# Designing a minibinder against a Falkowbacteria phosphoesterase

How can a helical binder grip a surface where greasy side chains lie among charged and polar ones? This site on a phosphoesterase from Candidatus Falkowbacteria consists largely of strands and loops. Burying its hydrocarbon can favor binding, but any polar group covered along the way needs a partner to replace water.

Target sequence: MLVAIISDIHDNLLNLTKCLDWCKDHKIKEMICCGDVCDADTLKFLANNFAGKIYLVEGNGETFSETDLKTLKNIKYYGLAGNKKIGGLNLGFCHQHKDIKKITNIGSQALDFIFFGHSHKPWLEKQGPTFLANPGNISGTFFQATFAVLETDYKKLDLKILAHL

Starting binder: QSNRAQDEFLQFVWRVFVRNVDRYTLEAIDEVRRAMEEYLERAESDEEREGIEEIYESFREEWLAPYRRQEAEEEAEQ

Computed backbone of the complex, before any changes:
């Protein structure tokens, strides 16, 4: 199955719309957001324009509140670090690399992927059995606007450049 | 699409990540540097050329970090 991995939206609704339209066209129903949304209007826009579940962690620039989260039923908010089993894969996520240590394993098994953001640059490496990846940034700052798509059946992570969609 | 060469270079760098996930090598860094010269020639503006160079330098710094730590440790043991 396909999972969208996004980060560092920084209130860029135009770029977020391009990403969400692509997700709709490909029938994606699972999304991990590695944080830096940032404001309540952007958070609401994200939730209202994605037909599936959003697993969200806190970035360093968030301005939305718990009250904003309470009204958005398709968002699961984890604070600084989270984990979820999706498509048979154990996935961890946080915003800053330093918070990887806060991600707990799912049962006794190592995570298959850990996703993070903050740097705005795409990254992929493997440490032991675990892939560490950054999807880049939706905002289009420091680097081109990107997100990633995980194909869980093949453990394949593809980078999507918004200008090419 | 004024940034086509820059975007294609980023996609090339991603493919190098995929091929080298277990271990980044000095040869992989040099491969990306050589490829960058070709993308710089395709660039249509100075802004696009600067973007290509920034992509390379940002990734090069992270790829070299393990080697720089190893060199410092070896010098400290002497």
């Amino acid at each position: 199955m396909l999972v969208a991995i996004i980060s560092d939206i920084h209130d860029n609704l135009l770029n977020l719309t391009k990403c969400l339209d692509w997700c709709k066209d490909h029938k994606i129903k699972e999304m991990i957001c590695c944080g830096d949304v940032c404001d309540a209007d952007t958070l609401k826009f994200l939730a209202n324009n994605f037909a599936g579940k959003i697993y969200l962690v806190e970035g360093n620039g968030e301005t939305f509140s718990e009250t904003d989260l309470k009204t958005l039923k398709n968002i699961k908010y984890y604070g600084l670090a989270g984990n979820k089993k999706i498509g048979g894969l154990n996935l961890g996520f946080c915003h800053q690399h330093k918070d990887i240590k806060k991600i707990t394993n799912i049962g006794s098994q190592a995570l298959d992927f850990i996703f993070f953001g903050h740097s705005h640059k795409p990254w992929l490496e493997k440490q032991g059995p675990t892939f560490l990846a950054n999807p880049g940034n939706i905002s289009g700052t420091f680097f081109q606007a990107t997100f990633a798509v995980l194909e869980t059946d093949y453990k394949k992570l593809d980078l999507k450049i918004l200008a090419h969609l | 699409q004024s940034n086509r060469a820059q975007d294609e270079f980023l996609q090339f760098v991603w493919r190098v990540f995929v091929r080298n996930v277990d271990r980044y090598t000095l040869e992989a860094i040099d491969e990306v540097r050589r490829a960058m010269e070709e993308y710089l020639e395709r660039a249509e503006s100075d802004e696009e050329r600067e973007g290509i160079e920034e992509i390379y330098e940002s990734f090069r710094e992270e790829w070299l970090a393990p080697y720089r730590r190893q060199e410092a440790e070896e010098e400290a043991e002497q």

All structures and outcomes here come from computation rather than experiment.

The binder has 78 residues, so every residue numbered above 100 is the target's. The binder's first helix lies along target Q144, L159, I161 and P122 through L124. The following loop reaches E125, K126 and F131, and the third helix meets K121, W123 and F143. Each variant is made from, and compared with, the best design so far, called the working design.

## L10->F/E62->R

What follows from an aromatic ring in the first helix and a charge reversal in the third? Predicted binding is far weaker. Binder L10 packs against Q144, L159 and I161, while E62 forms a salt bridge with K121. The variant has no reliable pose. Crowding by the ring or repulsion between arginine and K121 could be responsible.

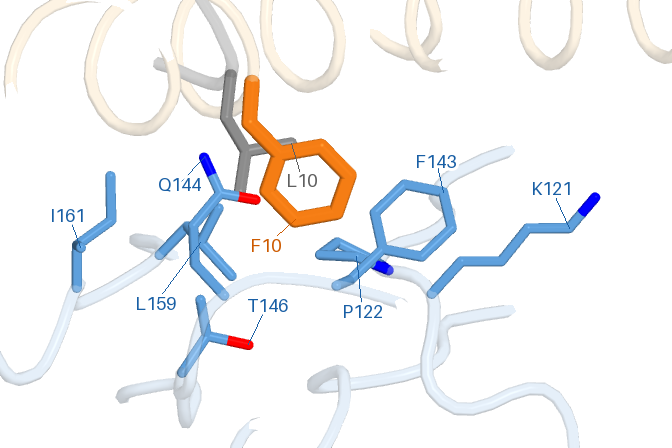
L10->F laid onto the earlier pose near Q144, L159 and I161, with the old side chain gray, the new one orange and target residues blue. Only one of the repeated predictions is pictured each time, with dashes for its possible hydrogen bonds; the description keeps to bonds found in a majority of the models.

## V18->L/F59->Q

How does a longer aliphatic residue fare alongside an aromatic-to-amide swap? The variant scores far below the working design. Binder V18 only grazes L124, but F59 lies against K121, P122, W123 and F143. Losing that broad nonpolar contact is the likelier cause, though the mutations come together and the new pose is uncertain.

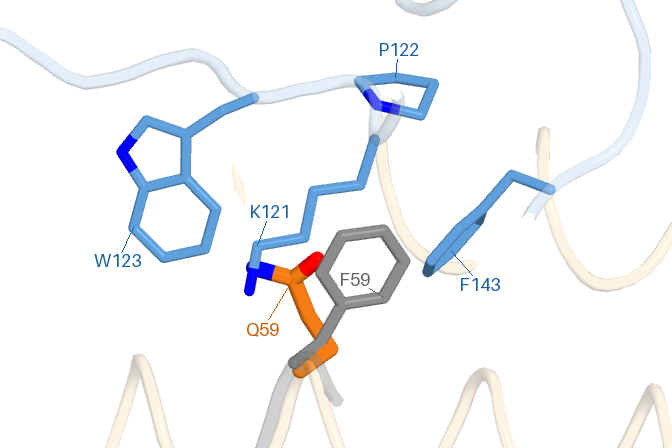
F59->Q laid onto the earlier pose near K121, P122, W123 and F143.

## E8->P/L10->H

What do proline and histidine do in the first helix? This variant is predicted to bind much more weakly, with no dependable placement. Binder E8 hardly reaches H164, but proline lacks the backbone NH that a helix uses for hydrogen bonding. Histidine also brings a polar ring toward L159 and I161. Either could be disruptive.

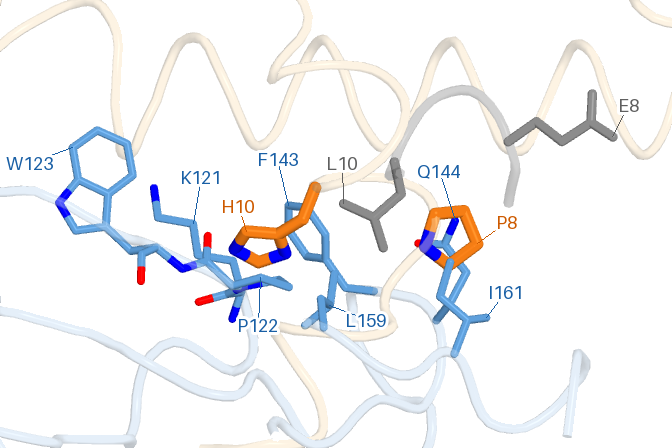
L10->H and E8->P laid onto the earlier pose, with Q144, L159 and I161 among the target residues.

## D7->L/W63->I

What happens when aliphatic side chains replace an acid and an indole? Predicted binding is weaker. Binder D7 hydrogen-bonds to Q144 and H164, which leucine's side chain cannot do, and L7 merely rests against Q144. I63 loses the hold that W63 has on W123. The pose shifts, pulling L10 off Q144 and I161, and new contacts elsewhere apparently fail to compensate.

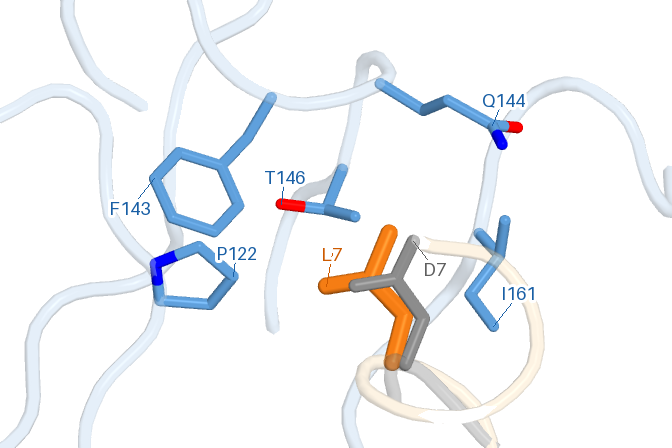
D7->L near Q144 and I161, with the old binder laid onto the new pose.

## Q11->L/F17->M

What is the effect of leucine and methionine in the first helix? The pair scores above the starting binder and becomes the working design. Where Q11 touches only I161, L11 also reaches L159, a reasonable match of hydrocarbon to hydrocarbon. Flexible M17 keeps the contact with W123. Binder Y24 loses its contacts with W123 and the L124 backbone. This comparison cannot divide the credit between the mutations.

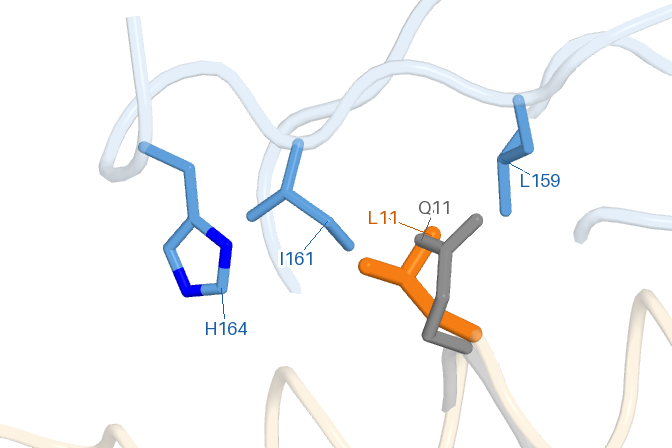
Q11->L beside target L159, I161 and H164.

## L10->Y/E62->S

How does the binder respond to two hydroxyl-bearing side chains? It is predicted to bind far more weakly. The pose is different: Y10 leaves leucine's place among P122, Q144, L159 and I161 for L124, F131, K156 and L157. S62 has no lasting target contact. Tyrosine may be too large for the original spot, although the K121 salt bridge disappears too.

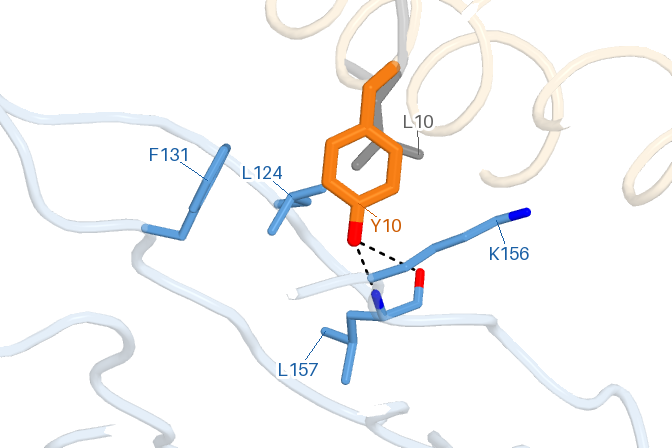
L10->Y near L124, F131, K156 and L157, with the old binder laid onto the new pose.

## L10->W/F59->W

What comes of putting a tryptophan in each contacting helix? Predicted binding is much weaker. Binder W10 touches K121 and P122 but gives up Q144, L159 and I161, while W59 contacts only W123, as F59 does in the working design. The larger change in contacts is at position 10, suggesting that indole fits poorly there.

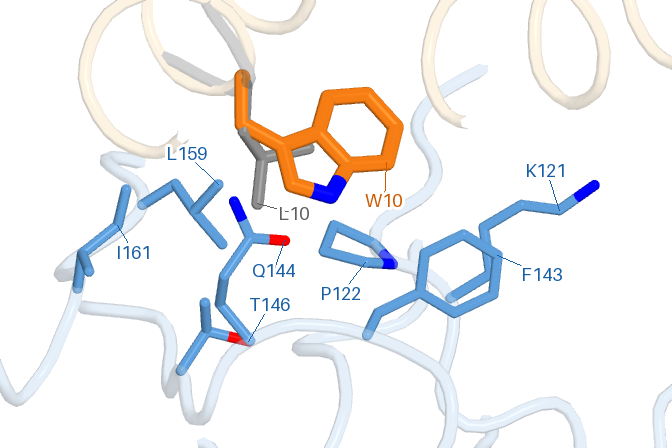
L10->W among target K121, P122, Q144, L159 and I161.

## L10->I/S58->D

What about a leucine isomer paired with a new acid? The variant scores below the working design. Binder I10, branched nearer the backbone, gains F143 but loses P122 and L159. D58 turns serine's hydrogen bond with K121 into a salt bridge, while E62 loses its own. The lysine thus changes partners, perhaps with no net benefit.

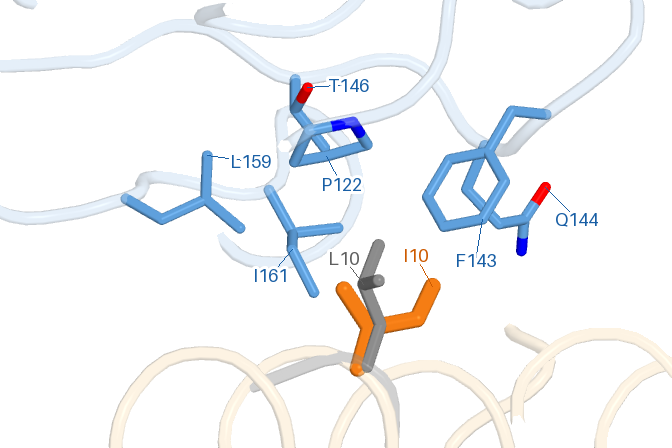
L10->I beside target P122, F143, L159 and I161.

## P66->V

What does exchanging a third-helix proline for valine do? Predicted binding is stronger, and the mutation joins the working design. Binder P66 has no stable target contact, and V66 only brushes W123 and E125. Nearby, R69 gains a salt bridge with E125, and Y24 a hydrogen bond to the K126 backbone in place of one to E125, though F59 leaves W123. Restoring a backbone NH may let the helix settle more favorably.

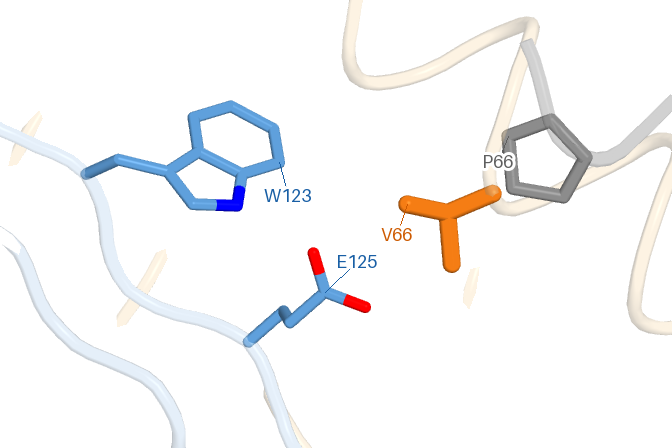
P66->V near target W123 and E125.

## W14->L/W63->K

How does replacing two tryptophans turn out? This variant is predicted to bind far more weakly and has no trustworthy pose. Binder W14 spans P122 through L124 and L157 through L159, and hydrogen-bonds to the L157 backbone. Leucine offers neither that reach nor a side-chain donor. Replacing W63, which lies against W123, may add to the loss.

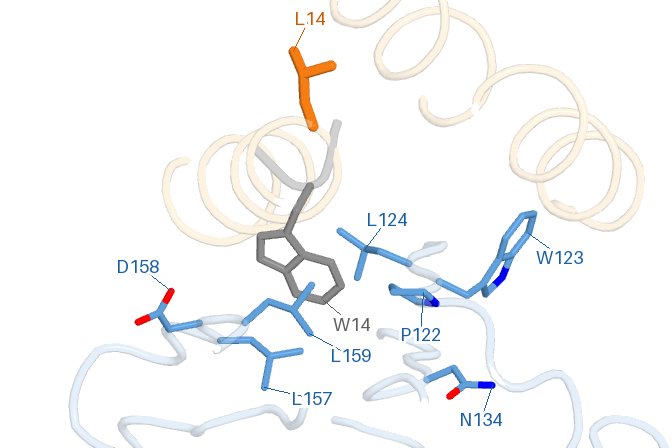
W14->L among target P122, W123, L124, L157 and L159.

## A65->R

What does a long, positive side chain do at this third-helix position? It scores far below the working design. Binder A65 makes no persistent target contact. R65 hydrogen-bonds to the H164 backbone, but in a different pose, so the bond does not simply add to the existing interface. The contacts leave the cause of the rearrangement unexplained.

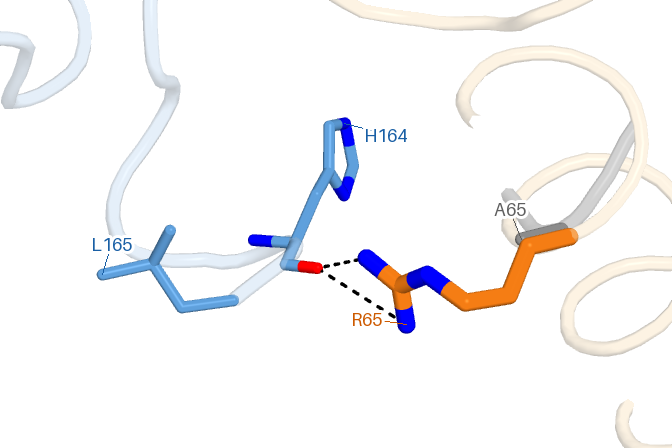
A65->R near H164 and L165, with the old binder laid onto the new pose.

## W14->I

How does isoleucine compare with tryptophan in the first helix? Predicted binding is far weaker, and the binder cannot be placed with confidence. This time the mutation stands alone, showing that hydrophobicity is not enough at position 14. The indole's broad face and its hydrogen bond to L157 probably both matter.

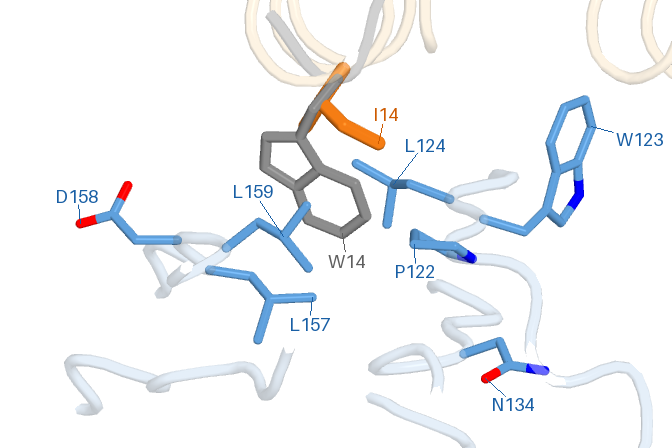
W14->I among target P122, W123, L124, L157 and L159.

## L10->I/V21->I

What results from isoleucines in the first helix and the following loop? The variant scores about level with the working design, which is retained. Binder I10 keeps Q144 and gains I161, but loses P122, F143 and L159. I21 adds E125 and K126 to valine's contacts with L124 and F131. The mutations may offset each other, or each may matter little.

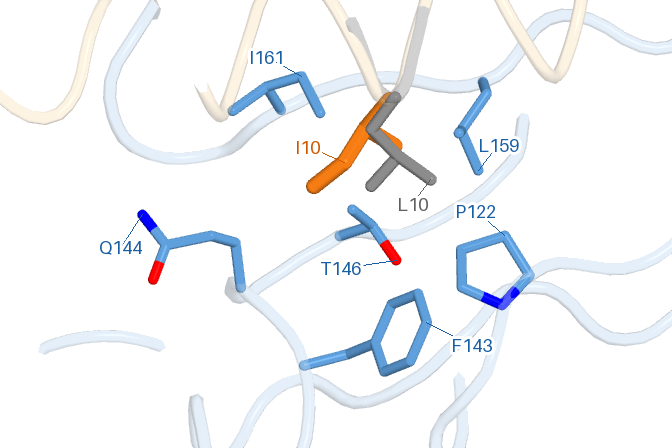
L10->I near target P122, Q144, L159 and I161.

## Q6->A

What happens when this first-helix side chain is cut to a methyl group? Predicted binding is essentially unchanged, and the working design stands. Binder position 6 hydrogen-bonds to Q144 through its backbone, which alanine does equally well. The glutamine amide therefore seems dispensable.

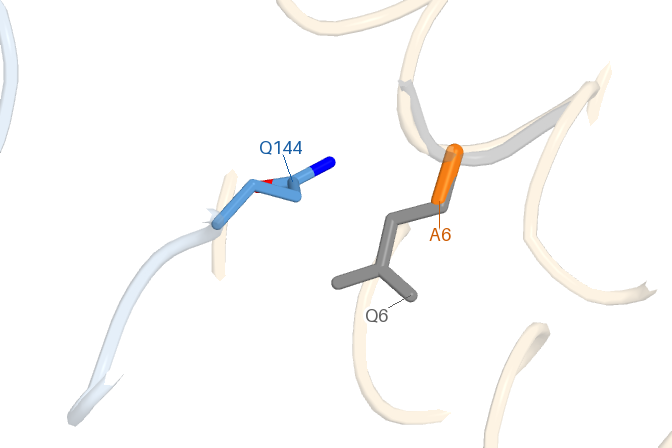
Q6->A beside target Q144.

## M17->W

How does a rigid indole fare in place of a flexible thioether? The variant is predicted to bind much more weakly. Binder W17 adds P122 and L124 to methionine's contact with W123, yet W63 loses W123 and E62 loses its salt bridge with K121. The bulk may disturb the third helix, so wider local contact need not help the whole interface.

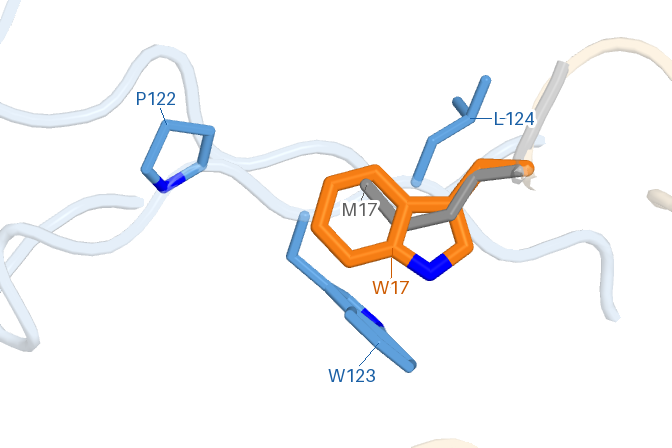
M17->W against target P122, W123 and L124.

## L11->Q

What does restoring the original glutamine do? It scores about the same, so L11 stays. Binder Q11 keeps I161 and trades packing against L159 for a hydrogen bond to that residue's backbone. Either chemistry appears acceptable. This hints that M17 contributes to the earlier paired gain, although V66 now makes the background different.

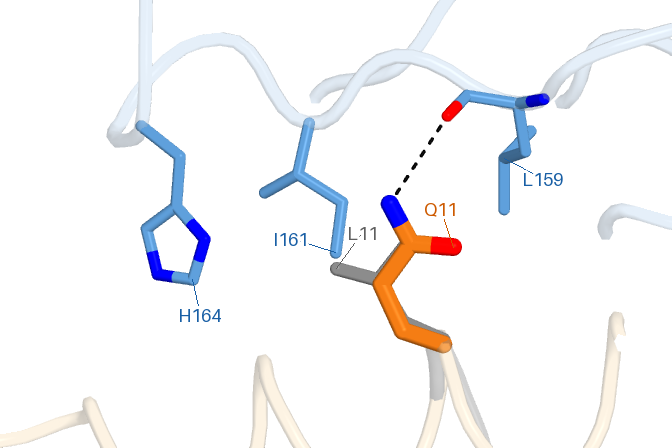
L11->Q beside target L159, I161 and H164.

## Q6->R/E62->G

What is the effect of adding a positive charge and removing a negative one? Predicted binding is stronger, and this becomes the working design. Binder R6 lies against Q144 in place of the backbone hydrogen bond. G62 scarcely meets W123 and gives up the K121 salt bridge, while S58 moves from K121 to F143. These contacts do not readily explain the gain or assign it to one mutation, but the salt bridge is evidently optional.

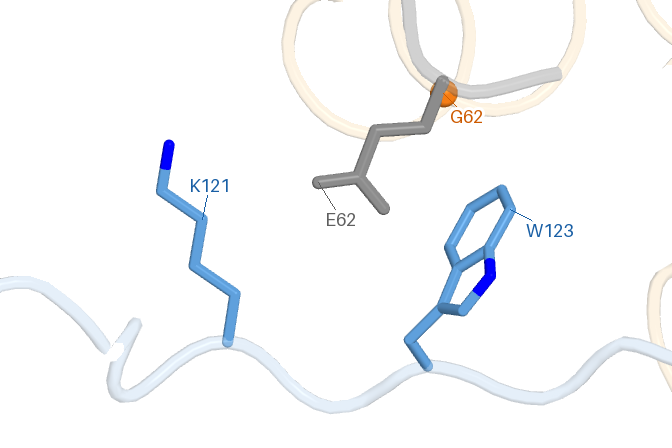
E62->G near target K121 and W123.

## D7->H/L11->W

How do two rings a helical turn apart perform? The variant scores below the working design. Binder H7 keeps the hydrogen bond to Q144 and reaches A163, but loses aspartate's bond to H164. W11 touches L159 without I161, and W14 loses its hydrogen bond to L157. The added bulk may nudge the helix away from its polar partners.

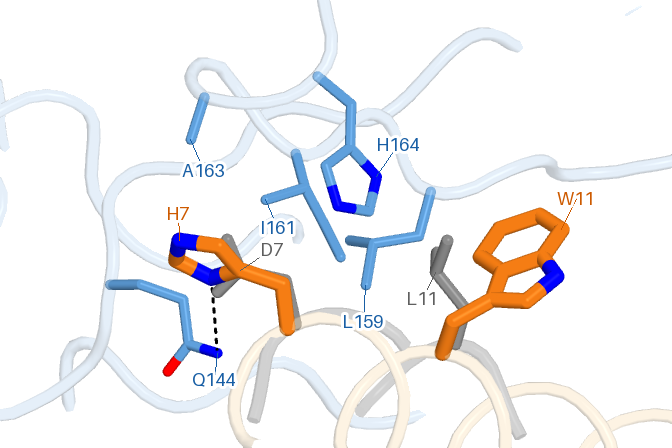
D7->H and L11->W near target Q144, L159, I161, A163 and H164.

## What this target wants from a binder

The best design carries Q6->R/Q11->L/F17->M/E62->G/P66->V. It scores far above the start and has a confidently predicted interface.

Final binder: QSNRARDEFLLFVWRVMVRNVDRYTLEAIDEVRRAMEEYLERAESDEEREGIEEIYESFREGWLAVYRRQEAEEEAEQ

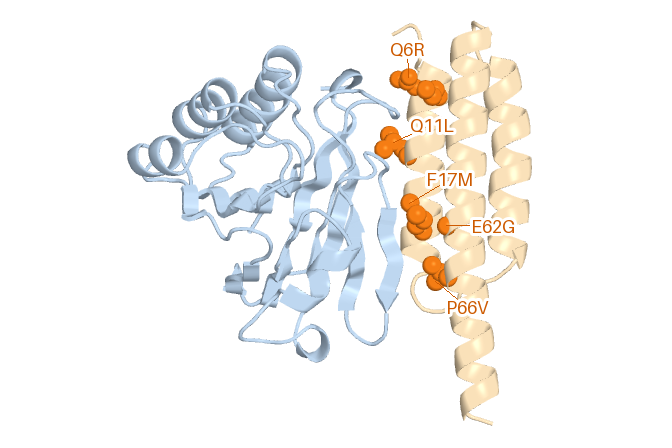
The whole final complex, with the target pale blue, the binder pale orange and side chains that differ from the start as orange spheres.

The predictions favor an interface built on the first helix. Binder W14 has the clearest support, covering P122 through L124, L157 and L159 while hydrogen-bonding to the L157 backbone. Position 10 suits leucine, with isoleucine tolerated in one pairing. Aspartate at 7 supplies hydrogen bonds to Q144 and H164, position 11 accepts leucine or glutamine, and methionine at 17 fits against W123. Position 6 is more permissive.

Around this core, binder V18 and V21 cover L124, D22 pairs with K126, and Y24 hydrogen-bonds to the K126 backbone. In the third helix, E54, I55 and S58 meet F143, and R69 pairs with E125. Valine is favored over proline at 66, and a salt bridge to K121 is not required.

The predictions argue against a smaller aliphatic residue at 14, tryptophan at 17 and arginine at 65. Rings at 10 and replacements of D7, F59 or W63 also accompany weaker predicted binding, though always alongside a second mutation.